# Tuning a nanobody against a DUF1918 protein

The target is a DUF1918 domain-containing protein from Actinomycetes.

Target sequence: MHAKPGDWLIVEIAGTDQSARRARIEEVSSPDGAPPFTVRWLDTGRKGLVFPGPDAHVMTQEELDELDARMADRAAGPGHRAAPQRGRP

Starting nanobody, numbered sequentially along the chain: QVKLEESGGGLVQAGGSLRLSCAASGSTSGVSMYGWFRQAPGKEREFVADIASSDDDTYYADSVKGRFTIYRDNYKNTVYLQMNSLKPEDTAVYYCNAADALLFRNYWGQGTQVTVSS

A model of the two together, with the target as the first chain:
């Protein structure tokens, strides 16, 4: 598992990836991007040091934005998507 | 839904300073953190800094520590990036980001160009 600052750590809560906790990865001390990660938890805004277990995975900001756009399309039904500017670099 | 509008970019000589602004409007009560990212031509977008909405706690990428400062105004509608001791390698389009914890959405501004000449 490898990450860079600006990536997201997604920690599953048993059986529900879509409702999992999210943390922005702010620091990776290892030069090769290996854990542990200094993160900021989305739900609390608090920092934490995390050694990810098998219930966690890393996503880039671009991958997470894509996932969230797909989830928004399912919830809103056809033709009712709110679209941020996702085409930026 | 959150709208973000960056301003303050421009051309500056190496060693100079700029202050970027990000005006946030719309439904911002769910935003848990604001951030700045940047992208140079031919490179991946990279993290620059973020700030927590709850307590204004900050974090910086190693490449900008000691030179850049992220902060918010007291009315919570503008996020700033003060950039000092600018280097040619800071040349990029700078993007404001807001991460919403209630809607699980990330919002992005249009970007503002910063060009640092040697």
């Amino acid at each position: 598992m490898h990450a860079k600052p600006g990536d997201w750590l997604i920690v599953e809560i048993a059986g529900t990836d879509q409702s999992a906790r999210r943390a922005r990865i702010e620091e990776v001390s290892s030069p090769d991007g290996a854990p542990p990660f200094t993160v900021r938890w989305l739900d609390t805004g608090r920092k934490g040091l995390v050694f990810p277990g098998p219930d966690a995975h890393v996503m880039t900001q671009e991958e997470l934005d894509e996932l969230d756009a797909r989830m928004a399309d399912r919830a809103a039904g056809p033709g009712h998507r709110a679209a941020p500017q996702r085409g930026r670099p | 839904q959150v709208k973000l509008e960056e301003s303050g970019g421009g051309l500056v000589q190496a060693g100079g300073s700029l202050r970027l602004s990000c005006a946030a409007s719309g439904s911002t009560s769910g935003v848990s953190m604001y951030g700045w990212f940047r992208q140079a031509p031919g490179k991946e977008r990279e993290f620059v800094a973020d700030i927590a909405s709850s307590d204004d706690d900050t974090y910086y990428a190693d490449s900008v520590k000691g030179r850049f400062t992220i902060y918010r105004d007291n009315y919570k509608n503008t996020v700033y990036l003060q950039m000092n001791s600018l280097k040619p390698e800071d040349t990029a389009v700078y993007y404001c980001n807001a991460a919403d914890a209630l809607l699980f959405r990330n919002y992005w501004g249009q970007g503002t160009q910063v060009t640092v000449s040697s």

Every structure and effect here comes from comparing computed interfaces, and none is measured.

## Candidate 1

Problem: The nanobody's Met33 rests against target Arg24, Arg40 and Leu42, its Ala52 meets Arg40, and its Tyr107 has no steady contact. How does a candidate with M33Y, A52S and Y107I compare with the starting sequence?

Solution: It is predicted to bind far worse. No reliable bound structure emerges, and the three effects cannot be separated.

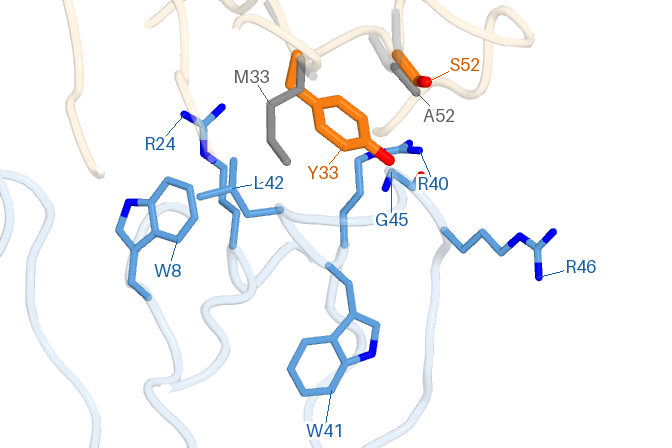
M33Y and A52S overlaid near target Arg24, Arg40 and Leu42, with old side chains gray, new ones orange and target residues blue. These views use one predicted model apiece and draw its polar contacts as dashes; a bond that most other predictions lack is treated as absent in the text.

## Candidate 2

Problem: Binder Tyr59 lies against target Glu26 and Glu27, hydrogen bonding to Glu26's backbone. Binder Gly35 has no steady partner, and Ala99 grazes target Trp8, Arg24 and Leu42. If only improvements are worth ordering, does G35Y with Y59W and A99G qualify?

Solution: No, predicted binding falls sharply, leaving the placement uncertain. Added bulk or a looser CDR3 loop could be responsible.

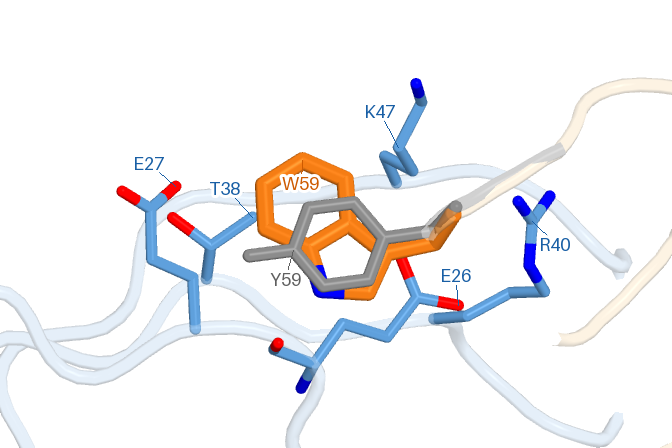
Y59W overlaid near target Glu26 and Glu27.

## Candidate 3

Problem: Ala101 in CDR3 sits against target Leu42. Does A101L do anything to binding?

Solution: Yes, it is predicted to weaken it greatly, with no convincing complex. Leucine could suit a greasy neighbor, but there may be too little room.

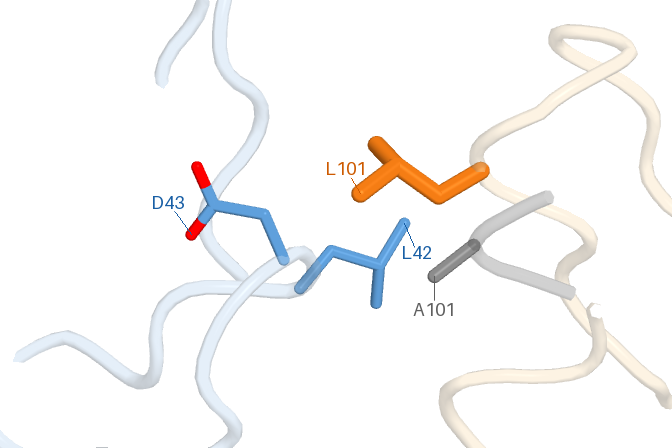
A101L beside target Leu42 and Asp43.

## Candidate 4

Problem: Asp57 in CDR2 forms salt bridges with target Arg40 and Lys47, and also packs and makes a backbone hydrogen bond with Arg40. Is D57Y better or worse than the parent sequence?

Solution: Worse; predicted binding drops and the pose becomes doubtful. Tyrosine probably cannot replace a negative charge serving two positive partners.

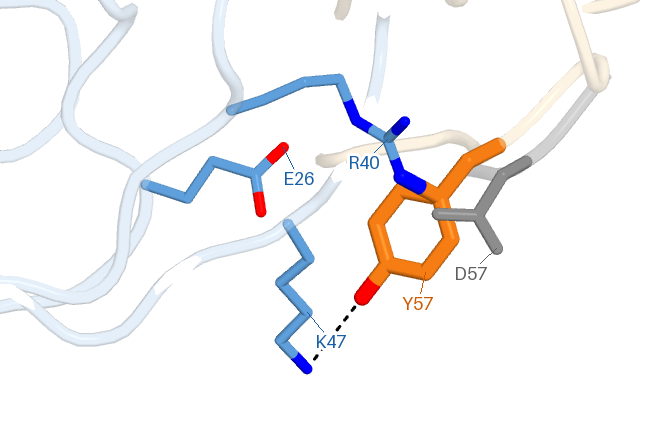
D57Y beside target Arg40 and Lys47.

## Candidate 5

Problem: Binder Met33 contacts target Arg24, Arg40 and Leu42. In CDR3, Phe104 brushes target Arg22, Leu42 and Asp68, while Asn106 skims Trp8, Arg24 and the helix around Gln61. Does M33Y with F104Q and N106E earn an order?

Solution: It does; predicted binding rises, and this becomes the parent sequence. The pose shifts. Tyr33 settles against target Arg40 and Gly45, Gln104 packs with Arg22 and makes a backbone hydrogen bond to it, and Glu106 lies on Trp8 with a salt bridge to Arg24.

Binder Asp50 and Asn97 lose their bonds to that arginine, and Ala101 moves from target Leu42 to Asp43. Glu106 may be a better partner for Arg24, but no single substitution can take the credit.

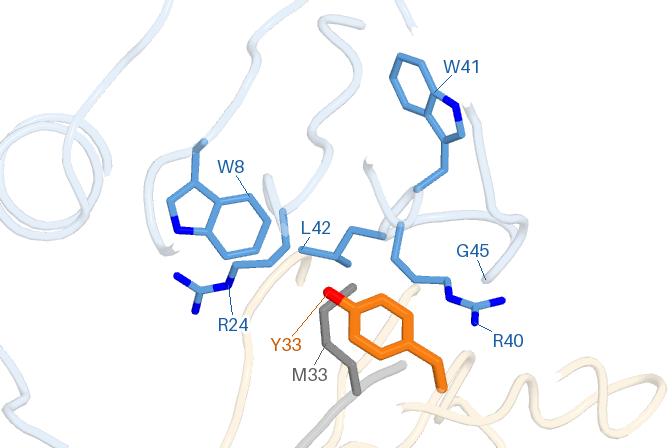
M33Y among target Arg24, Arg40, Leu42 and Gly45.

## Candidate 6

Problem: Binder Asp57 pairs with target Arg40 and Lys47, Asp100 grazes Leu42, and Gln104 holds Arg22. Do D57Q, D100W and Q104M change anything?

Solution: Yes, modelled binding weakens greatly and no dependable pose remains. Neutralizing Asp57 is one suspect, in line with D57Y.

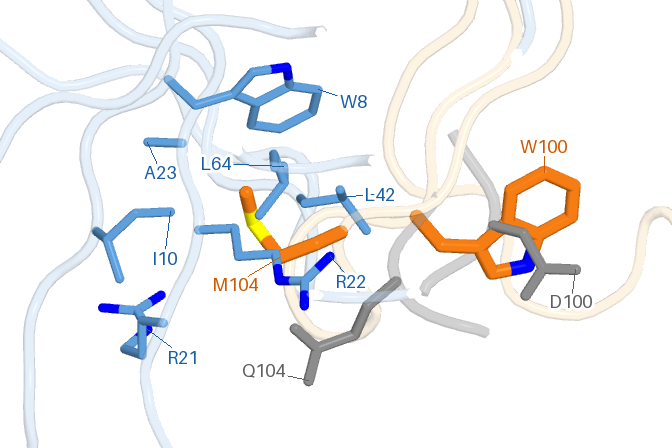
Q104M and D100W overlaid near target Arg22 and Leu42.

## Candidate 7

Problem: Binder Tyr33 meets target Arg40 and Gly45, and Gln104 bonds to Arg22. Binder Asp50 forms a salt bridge with Arg40 but sits near the like-charged Glu26. Do Y33F, D50S and Q104V help or hurt?

Solution: They hurt predicted binding badly, and the nanobody finds no clear position. Any relief from charge repulsion may be outweighed by the lost salt bridge or the other substitutions.

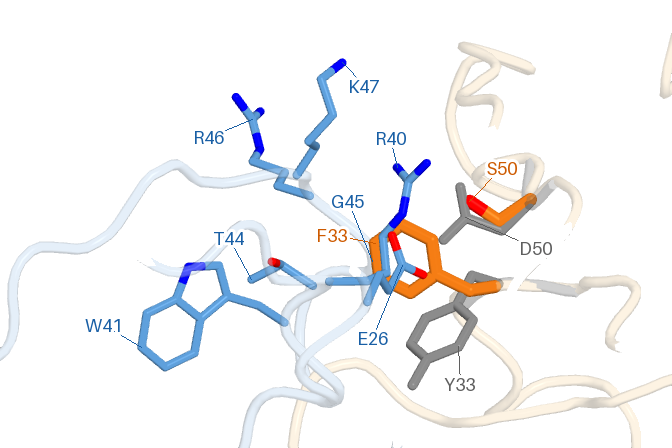
Y33F and D50S overlaid near target Glu26, Arg40 and Gly45.

## Candidate 8

Problem: Ala52 in CDR2 only lightly touches target Arg40 and Gly45. On a budget reserved for gains, does A52S qualify?

Solution: It doesn't; predicted binding is about flat, so the parent sequence stays. Ser52 gains a hydrogen bond to Gly45's backbone, which may only repay the cost of taking a hydroxyl out of water.

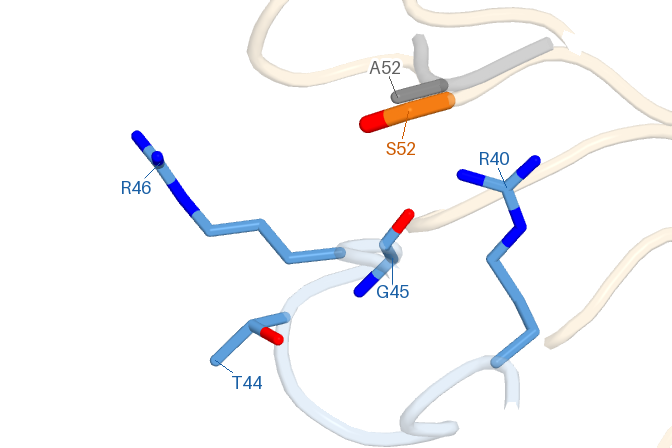
A52S beside target Arg40 and Gly45.

## Candidate 9

Problem: Binder Ala101 now rests against target Asp43. Does A101V matter?

Solution: Yes, expected binding plunges, with no trustworthy complex. Valine and leucine have each fared badly here, suggesting that this position needs to stay small.

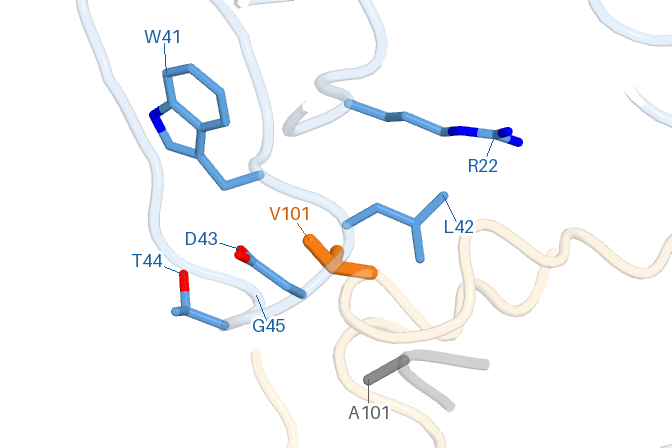
A101V overlaid near target Leu42 and Asp43.

## Candidate 10

Problem: Binder Glu106 lies on target Trp8 and pairs with Arg24. Is E106L a step up or down?

Solution: A large predicted step down, leaving the pose unresolved. Leucine could still cover the tryptophan but cannot form a salt bridge, so the charge probably matters.

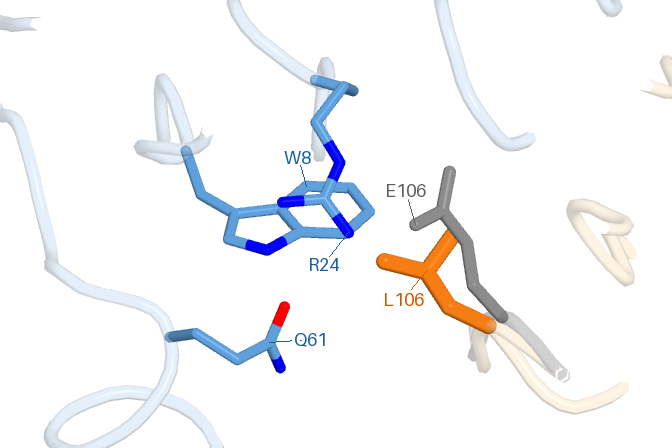
E106L overlaid near target Trp8 and Arg24.

## Candidate 11

Problem: Binder Tyr59 hydrogen bonds to target Glu27 and packs against it, Thr38 and Lys47. Binder Ala99 and Ala101 meet target Leu42 and Asp43, respectively. Does Y59G with A99G and A101L make the cut?

Solution: No, computed binding drops steeply, without a credible pose. The glycines remove packing surface, and A101L already fared badly alone.

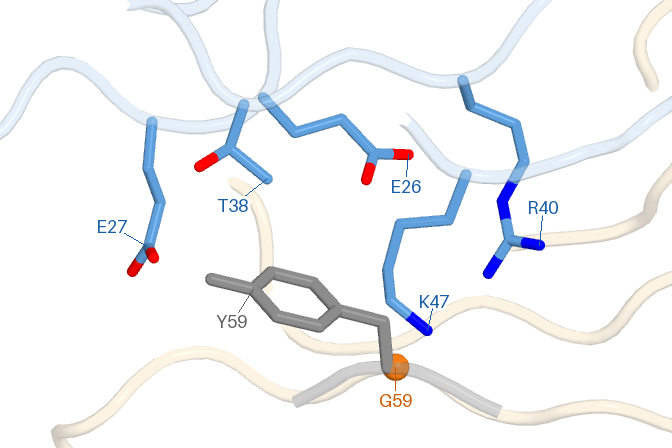
Y59G overlaid near target Glu27, Thr38 and Lys47.

## Candidate 12

Problem: Binder Tyr33 contacts target Arg40 and Gly45, Asp55 has no steady partner, and Asp57 bridges Arg40 and Lys47. Do Y33F, D55S and D57S have any effect?

Solution: Yes, a large predicted loss, with no settled arrangement. Removing two acids near a basic patch is a plausible cause, though Tyr33's hydroxyl may also count.

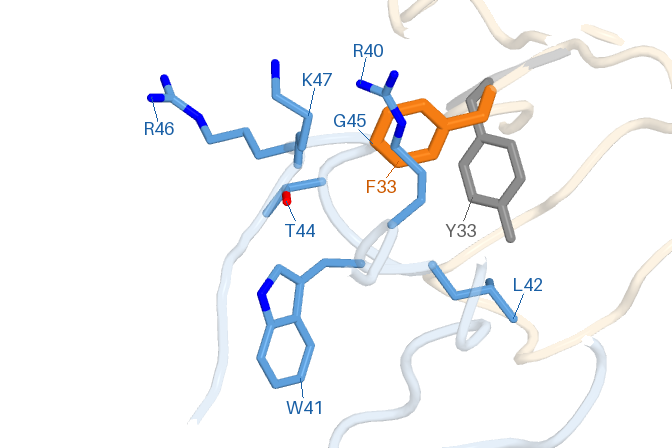
Y33F overlaid near target Arg40 and Gly45.

## Candidate 13

Problem: Binder Thr58 brushes target Arg40 and Lys47, Asp100 grazes Leu42, and Glu106 engages Trp8 and Arg24. How does a candidate with T58I, D100E and E106Y fare against the parent sequence?

Solution: Much worse, by prediction, and the docking is uncertain. As with E106L, losing the salt bridge to Arg24 could be enough.

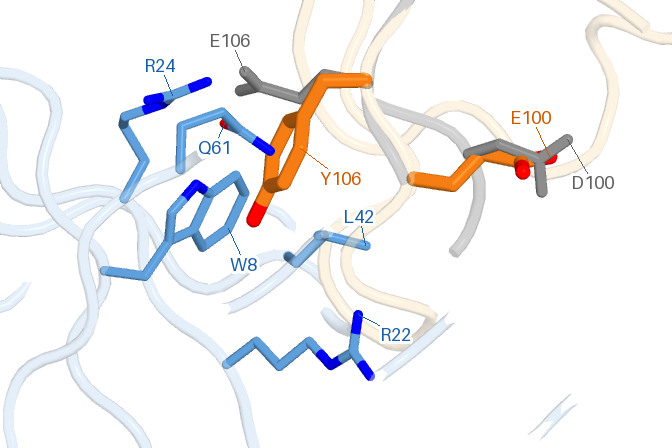
E106Y and D100E overlaid near target Trp8, Arg24 and Leu42.

## Candidate 14

Problem: Binder Asp57 pairs with target Arg40 and Lys47, Tyr59 bonds to Glu27, and Arg105 skims Leu42. Is D57S with Y59E and R105M worth the budget?

Solution: No, predicted binding falls far and no firm pose appears. The set removes salt bridges and puts an acid near target Glu26 and Glu27, either of which could hurt.

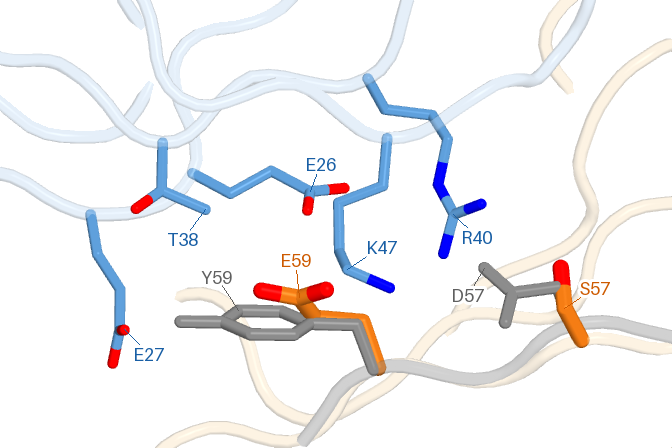
Y59E and D57S overlaid near target Glu26, Glu27, Arg40 and Lys47.

## Candidate 15

Problem: Ser32 in CDR1 hydrogen bonds to the backbone of target Leu42 and nestles against Thr44. Does S32G make a difference?

Solution: Yes, it greatly weakens modelled binding, leaving no reliable complex. Glycine lacks the hydroxyl and adds flexibility, which probably loosens the grip on this target loop.

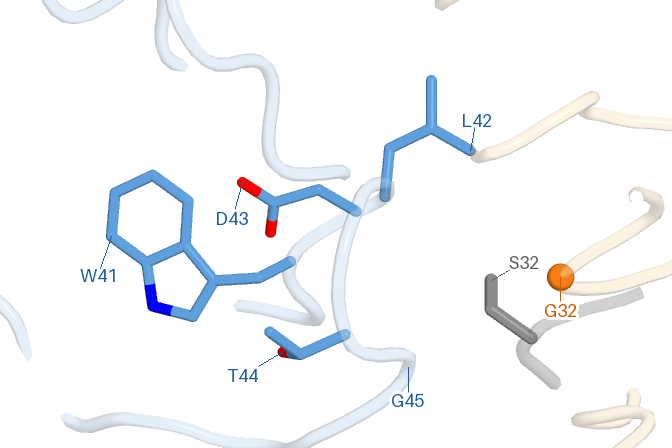
S32G beside target Leu42 and Thr44.

## Candidate 16

Problem: Tyr107 in CDR3 makes no steady contact with the target. Is Y107I alone better or worse?

Solution: Better; predicted binding improves, making this the parent sequence. Ile107 has no steady contact either, so contacts do not explain the gain. A branched side chain might steady the strand beside Glu106.

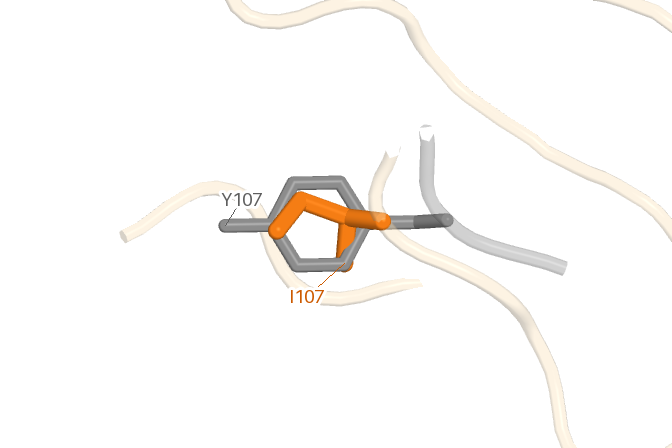
Y107I, with no target residue close enough to draw.

## Candidate 17

Problem: Binder Arg105 only grazes target Leu42 and Asp68. Does R105Q qualify as an improvement?

Solution: It doesn't; predicted binding collapses, and the pose is in doubt. Such light contacts hardly explain this, though the arginine may shape CDR3 or attract Asp68 from a distance.

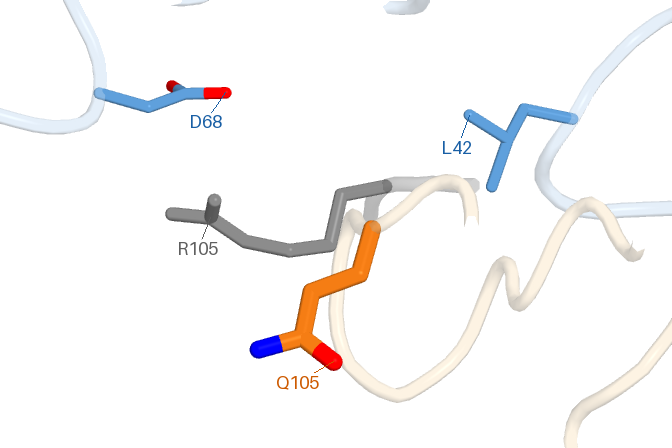
R105Q overlaid near target Leu42 and Asp68.

## Candidate 18

Problem: Binder Ala52 still brushes target Arg40 and Gly45. With Ile107 in place, does A52S do anything?

Solution: Yes, it strengthens predicted binding and is carried forward. Ser52 again bonds to Gly45's backbone, and this time binder Asp55 gains a salt bridge to target Arg46. That extra pairing may explain the difference from candidate 8.

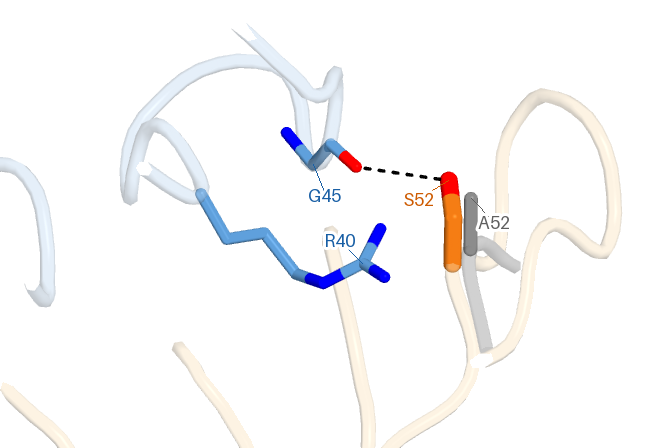
A52S next to target Arg40 and Gly45.

## What this target wants

Candidate 18 is the best design, with a confidently modelled interface and far better predicted binding than the start.

Final sequence: QVKLEESGGGLVQAGGSLRLSCAASGSTSGVSYYGWFRQAPGKEREFVADISSSDDDTYYADSVKGRFTIYRDNYKNTVYLQMNSLKPEDTAVYYCNAADALLQREIWGQGTQVTVSS

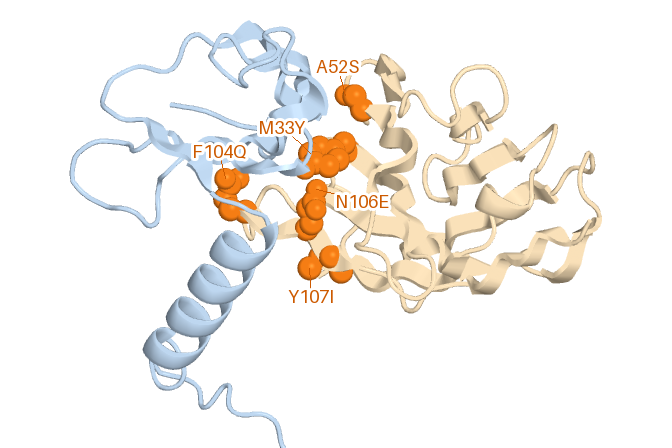
The final complex, with the target pale blue, the binder pale orange and substituted side chains as orange spheres.

It carries M33Y, A52S, F104Q, N106E and Y107I. Three of these fared badly together in candidate 1, so their predicted value appears to depend on Gln104, Glu106 or both.

The predictions favor acids facing the target's basic residues: binder Glu106 for Arg24, Asp50 for Arg40, Asp57 for Arg40 and Lys47, and Asp55 for Arg46. They also favor small hydroxyl side chains at binder positions 32, 52 and 54, bonding to the target backbone from Leu42 to Gly45.

Binder Tyr33 supplies packing against target Arg40, Leu42 and Gly45, Tyr59 meets Glu26 and Glu27, and Gln104 holds Arg22 through a backbone bond, though none was tested alone. Away from the steady contacts, isoleucine is preferred to tyrosine at binder position 107.

The predictions argue against neutralizing binder Asp57 or Glu106, enlarging Ala101, stripping Ser32's side chain, or replacing Arg105 just because it touches so little.